Nanobody edits against the AadA C-terminal domain

The nanobody covered a patch of helices and adjoining loop residues on an adenylyltransferase AadA C-terminal domain-containing protein from Pseudomonadota, including the tail of the chain shown. All structures and binding outcomes here came from computation, not measurement.

Target: MLTLARMWRTSTTGDFITKDAAATWAANQMPDQEAGTLIHAREAYLGKVRDDWGNRQSASERTATFLRQRVLELL

Starting nanobody: QVQLQESGGGLVQAGGSLRLSCAASGSISGIILWGWYRQAPGKEREFVATISVRGRLLYADSVKGRFTISRDNAKNTVYLQMNSLKPEDTAVYYCAVMQLLDDDFDDYEDYWGQGTQVTVSS

Computed backbone of the complex, before any changes:
């Protein structure tokens, strides 16, 4: 989902930025639940929390679906 | 993978025009976004313009109305027409692309050219 956030940022503003910066930018424009899931992914990517997706799989899929739709609209 | 070659840079007086070209070769399937970026001495690289696979255009405010991005699909080439050039436009101009690595939009790579120098004298 961090790759999708990066794609969304670049398709919106033209800039190529890091995955963690893109996740912050994207989270500010998402519903709170999906934003929280994306921020968890960002923290796991940065090594700040354990990457534990066992109980988060449906939340992860909802967040990826949201992000993919945002990218597709801008192509 | 994909190779990008910029051309068309040079020295031009303020108020003049240049046309930059970016020819793409190699594995060009899956490119969904083409862009121009620039980096002036002592500054960070900044966005100039993009064109999407469906033709959506985006410009930086500083170049809007003066620069035009276009694409020739038959030649796999993207252009930047630069009019009314100012000394502030002096920079190395880079071509870049976003290329999908899978059909689910879960992975991509960005590829960059070597850059072409544009110098605008007063």

Numbering runs sequentially along each chain, with no antibody scheme. Initially, the nanobody's CDR3 lay across target T3, R6, M7, R68, V71 and L72, CDR1 and CDR2 met target L75, and framework aromatics covered target T13, G14 and F16. Every edit was to the nanobody, and each candidate was built on and compared with the best design so far, the baseline.

The first candidate combined V53I in CDR2 with D106G in CDR3. V53 had grazed target L75, and D106 had formed a salt bridge with target R68. The predicted effect on binding was negligible. I53 made no lasting contact and G106 only brushed target T3, suggesting that the bridge was dispensable.

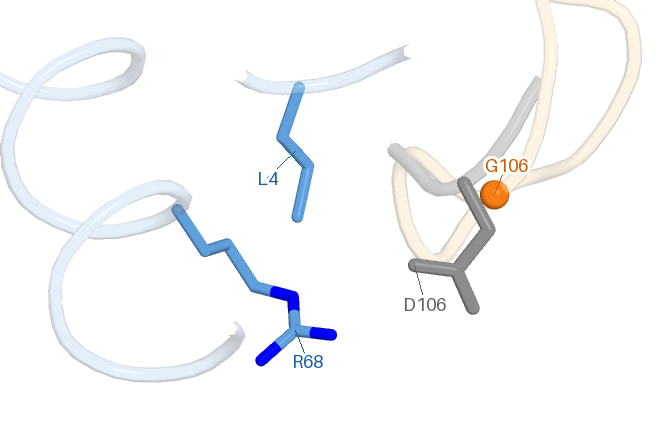
D106G near target L4 and R68, with the old side chain gray, the new one orange and target residues blue. Dashes in these pictures mark polar contacts in a single prediction; the text counts only contacts that most of the models share.

F105Y and D106N came next, both in CDR3. F105 had rested against target M7, V71, L72 and L75, beside the D106 bridge. This was probably a neutral change in predicted binding. Y105 retained target L72 and L75, and N106 hydrogen-bonded to target R68, so similar chemistry apparently sufficed.

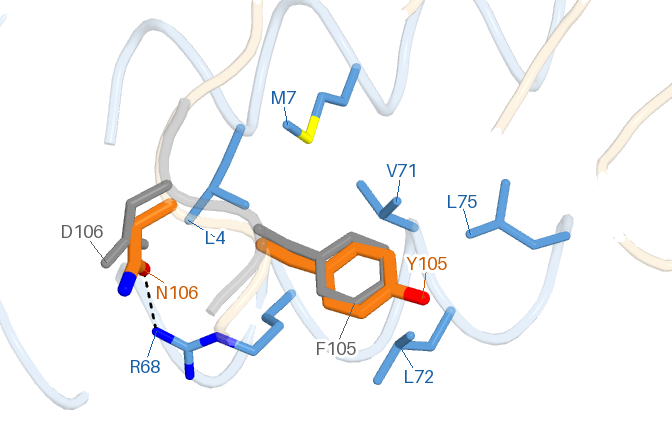
F105Y and D106N with target M7, R68, V71, L72 and L75.

A96W and V97F enlarged two CDR3 residues that had only skimmed target F16. Computed affinity seemed the same as the baseline's. W96 reached target T10 and F16, F97 found no steady partner, and nanobody F105 gained target R68. Losses at nanobody L33, L100 and Y108 may have offset those gains.

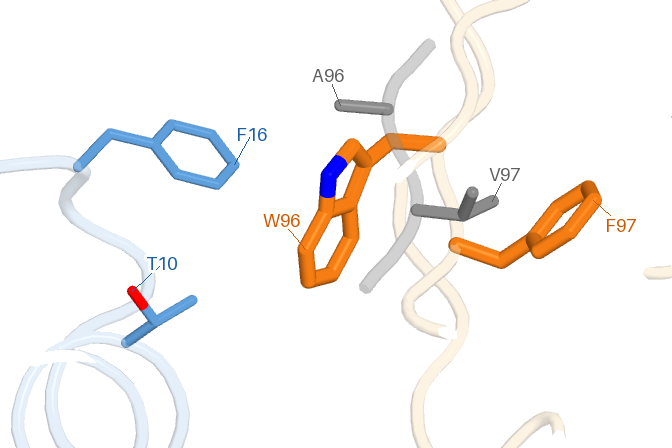
A96W and V97F with target T10 and F16.

D104T altered a CDR3 residue whose backbone had hydrogen-bonded to target R68. It had essentially no predicted effect. T104 only grazed that arginine and nanobody L33 left target T10, so neither contact appeared essential.

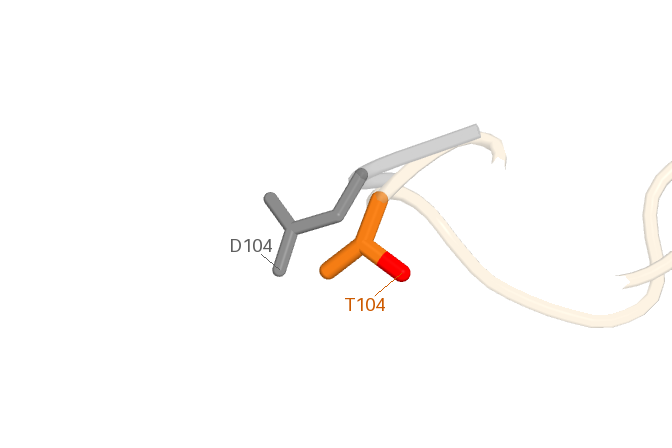
D104T, with no target residue close enough to draw.

Y108F removed the hydroxyl from a CDR3 ring that had lain against target T3, R6 and M7 and hydrogen-bonded to R6. The model made it probably a better binder, and it became the baseline. F108 kept those neighbors, lost the hydrogen bond and added target F16, while nanobody F105 gained target R68. A wholly nonpolar ring likely fitted better between the target's methionine and phenylalanine.

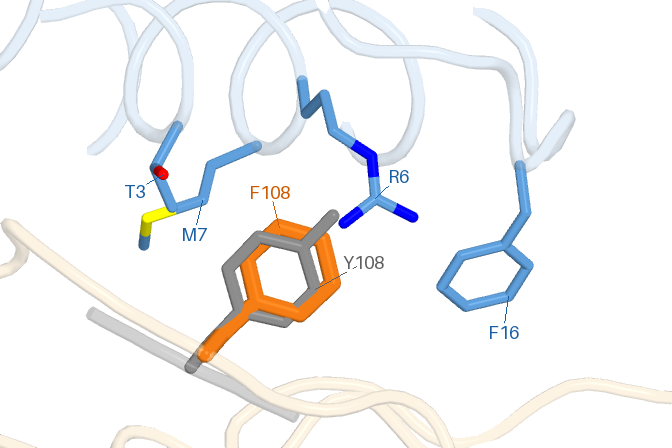
Y108F with target T3, R6, M7 and F16.

L58Q in CDR2 was paired with D110M in CDR3. L58 had leaned on target T13, and D110 had touched target F16 and formed a salt bridge with target R6. Predicted affinity was far below the baseline's. The complex could not be modelled reliably, leaving it unclear whether the polar glutamine or the replaced aspartate mattered more.

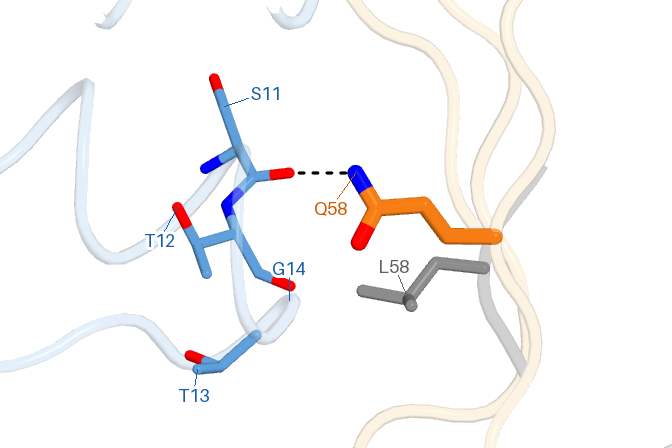
L58Q beside target S11, T12, T13 and G14.

F105V and F108L replaced two CDR3 rings. F105 had contacted target M7, R68, L72 and L75, and F108 had contacted target T3, R6, M7 and F16. The pair was computed to be unfavorable. V105 shifted to target T3 and L4, L108 lost target F16, and the nanobody's D106 bridge broke. The smaller side chains probably could not span the same surface.

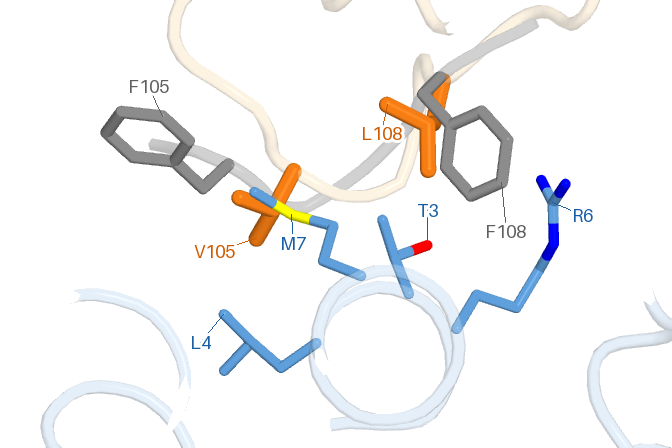
F105V and F108L with target T3, L4, R6 and M7, the old binder laid onto the new pose.

Another candidate joined L58F, at the contact with target T13, to D107N, at a CDR3 residue that had brushed target T3. It was predicted to be a much worse binder. No dependable pose emerged. A ring may have been too bulky at 58, but the asparagine could also have been responsible.

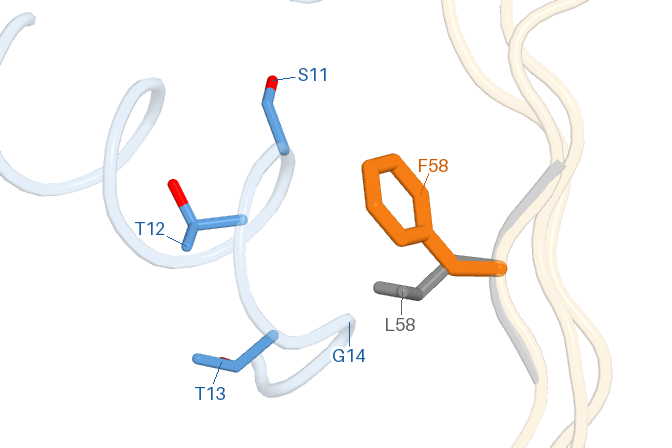
L58F near target S11, T12, T13 and G14, the variant laid onto the earlier design's pose.

A96V alone enlarged the alanine that had skimmed target F16. Modelled affinity fell far below the baseline's. V96 pressed against that phenylalanine, while nanobody I32 gained target M7 and L100 lost it. These contacts did not explain the drop, and bulk alone was an unlikely cause, since tryptophan had been tolerated alongside V97F.

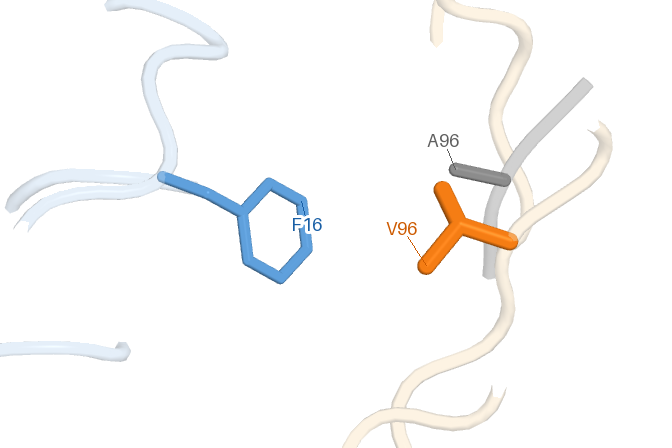
A96V next to target F16.

L58M, A96V and D106E together changed the residues facing target T13, F16 and R68, respectively. The predicted effect was strongly unfavorable, and the pose was uncertain. A96V had already done badly alone, so this said little about the other two edits.

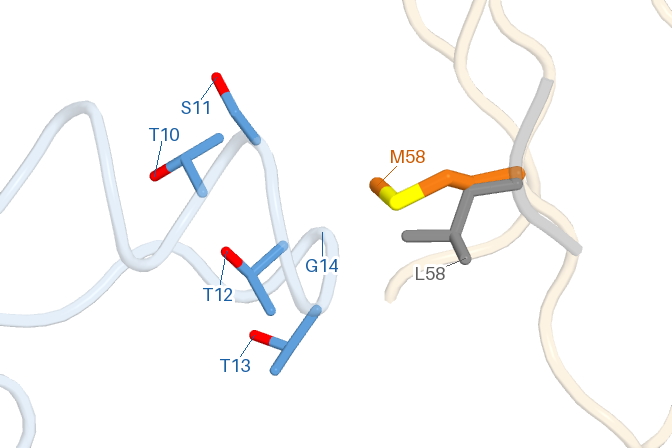
L58M with target T10 through G14.

S52Y and L58E in CDR2 were combined with M98Y in CDR3. S52 had touched target L75, L58 target T13, and M98 target M7, T10 and F16. By prediction, this was probably a far worse binder. It had no trustworthy pose; crowding by the tyrosines and the new charge at 58 were both possible causes.

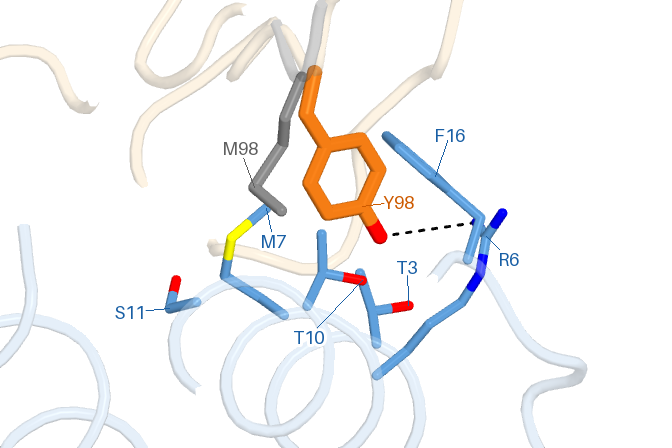
M98Y with target R6, M7, T10 and F16.

I32L in CDR1 came with F108Y. I32 had contacted target L75, while F108 had reached target T3, R6, M7 and F16. Affinity was predicted to be lower than the baseline's. L32 kept its partner, but Y108 lost target F16. That fitted the earlier preference for phenylalanine, although I32L may have contributed.

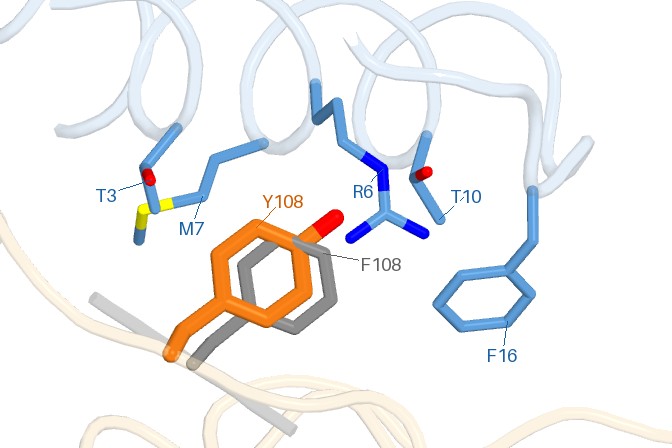
F108Y with target T3, R6, M7 and F16.

D107G and F108I changed the aspartate near target T3 and the ring that reached from there to target F16. Together they had little computed effect. G107 still grazed target T3, I108 lost target F16, and nanobody F105 and D106 lost their holds on target L72, L75 and R68. New contacts from nanobody I32 to target M7 and A96 to target F16 may have compensated, though the poorer F105V and F108L candidate had gained those too.

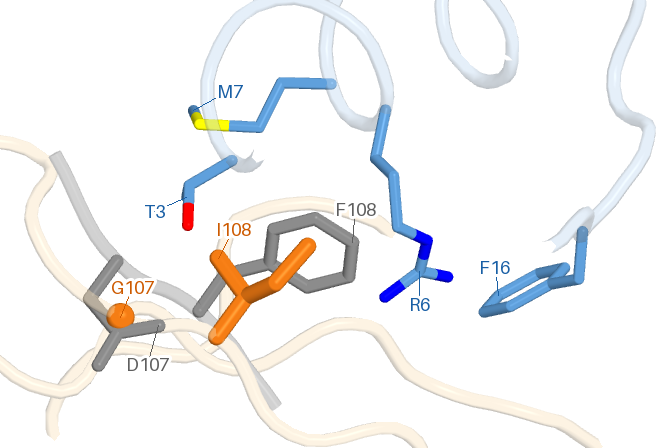
F108I and D107G with target T3, R6, M7 and F16.

R54V was paired with D107N. R54, in CDR2, had lain against target L75, and D107 had lightly touched target T3. The variant was expected to bind much worse, and it could not be placed with confidence. D107N had now appeared in two such candidates, making it a suspect, though never an isolated one.

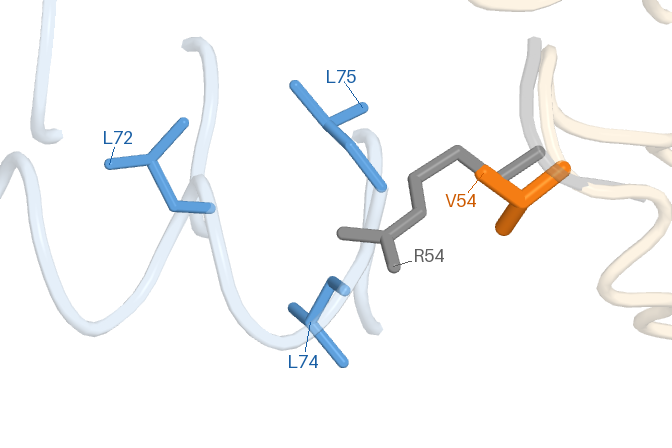
R54V near target L72, L74 and L75.

R54K, M98F and D110V formed the next candidate. R54 had touched target L75, M98 target M7, T10 and F16, and D110 target F16 and, through its salt bridge, R6. Computed affinity rose above the baseline's, and all three edits were carried forward. K54 and F98 kept their partners, and V110 kept target F16 without the bridge. Nanobody F108 traded target R6 for L4, while Y37 and L100 lost some packing. More nonpolar surroundings for target M7 and F16 plausibly helped, but no single edit could be credited.

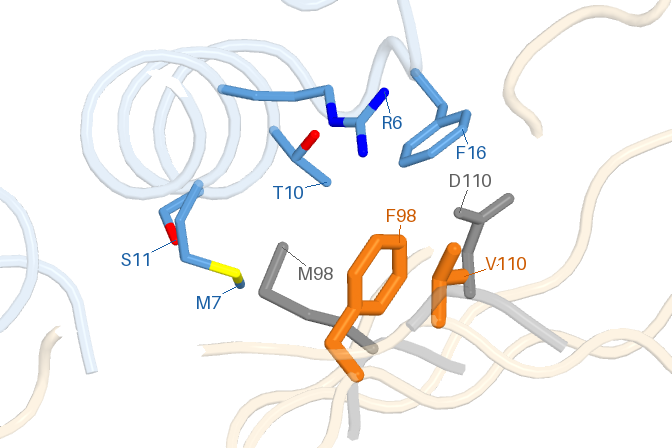
M98F and D110V with target R6, M7, T10 and F16.

V53I in CDR2 and L101I in CDR3 changed residues that had no persistent target contact. The predicted effect was favorable, and both were kept. Neither isoleucine engaged the target, but nanobody D107 and the backbone of F108 gained hydrogen bonds to target T3. The benefit was presumably indirect, perhaps through loop shape.

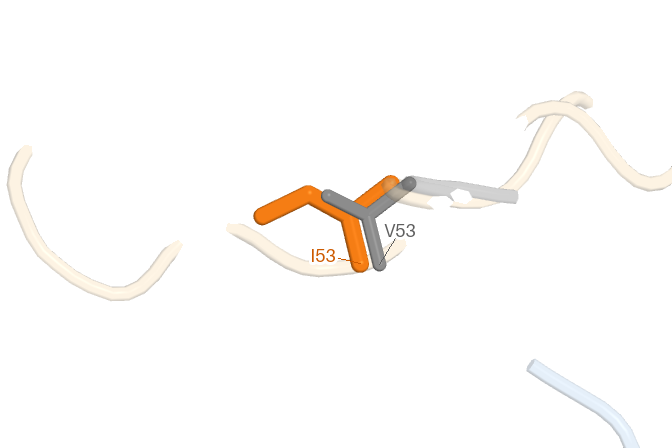
V53I, with no target residue close enough to draw.

That candidate was the best overall, carrying V53I, R54K, M98F, L101I, Y108F and D110V. It had a confidently modelled interface and was predicted to bind far better than the start.

Final nanobody: QVQLQESGGGLVQAGGSLRLSCAASGSISGIILWGWYRQAPGKEREFVATISIKGRLLYADSVKGRFTISRDNAKNTVYLQMNSLKPEDTAVYYCAVFQLIDDDFDDFEVYWGQGTQVTVSS

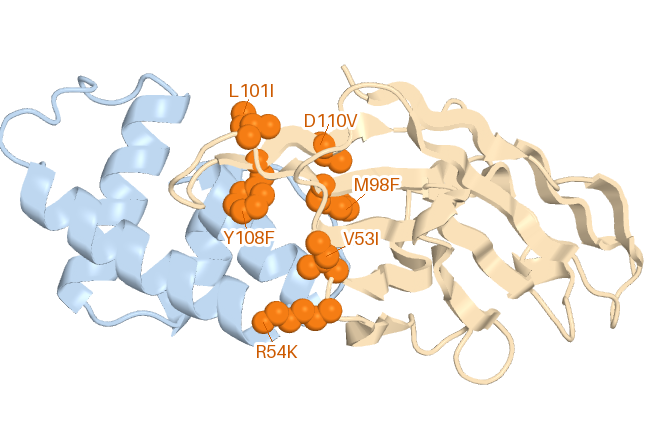
The final complex, with the target pale blue, the binder pale orange and side chains that differ from the start as orange spheres.

The predictions favored nonpolar cover for target L4, M7, T10 and F16, supplied by nanobody F108, F98 and V110 alongside framework Y37 and W112. Only phenylalanine at 108 was shown to help on its own. Around target V71, L72 and L75, they favored an aromatic at nanobody 105, with I32, S52 and a long basic residue at 54 also meeting target L75. Hydrogen bonds lined the edges, from nanobody Y37 and R56 to the target backbone and from D107 to target T3. The salt bridges to target R6 and R68 appeared expendable, although the latter remained.

The predictions argued against A96V and, less cleanly, against shrinking both rings at 105 and 108. They also favored keeping nanobody L58 and avoiding D107N, since every candidate with either change lost a reliable pose, though always in company with other edits.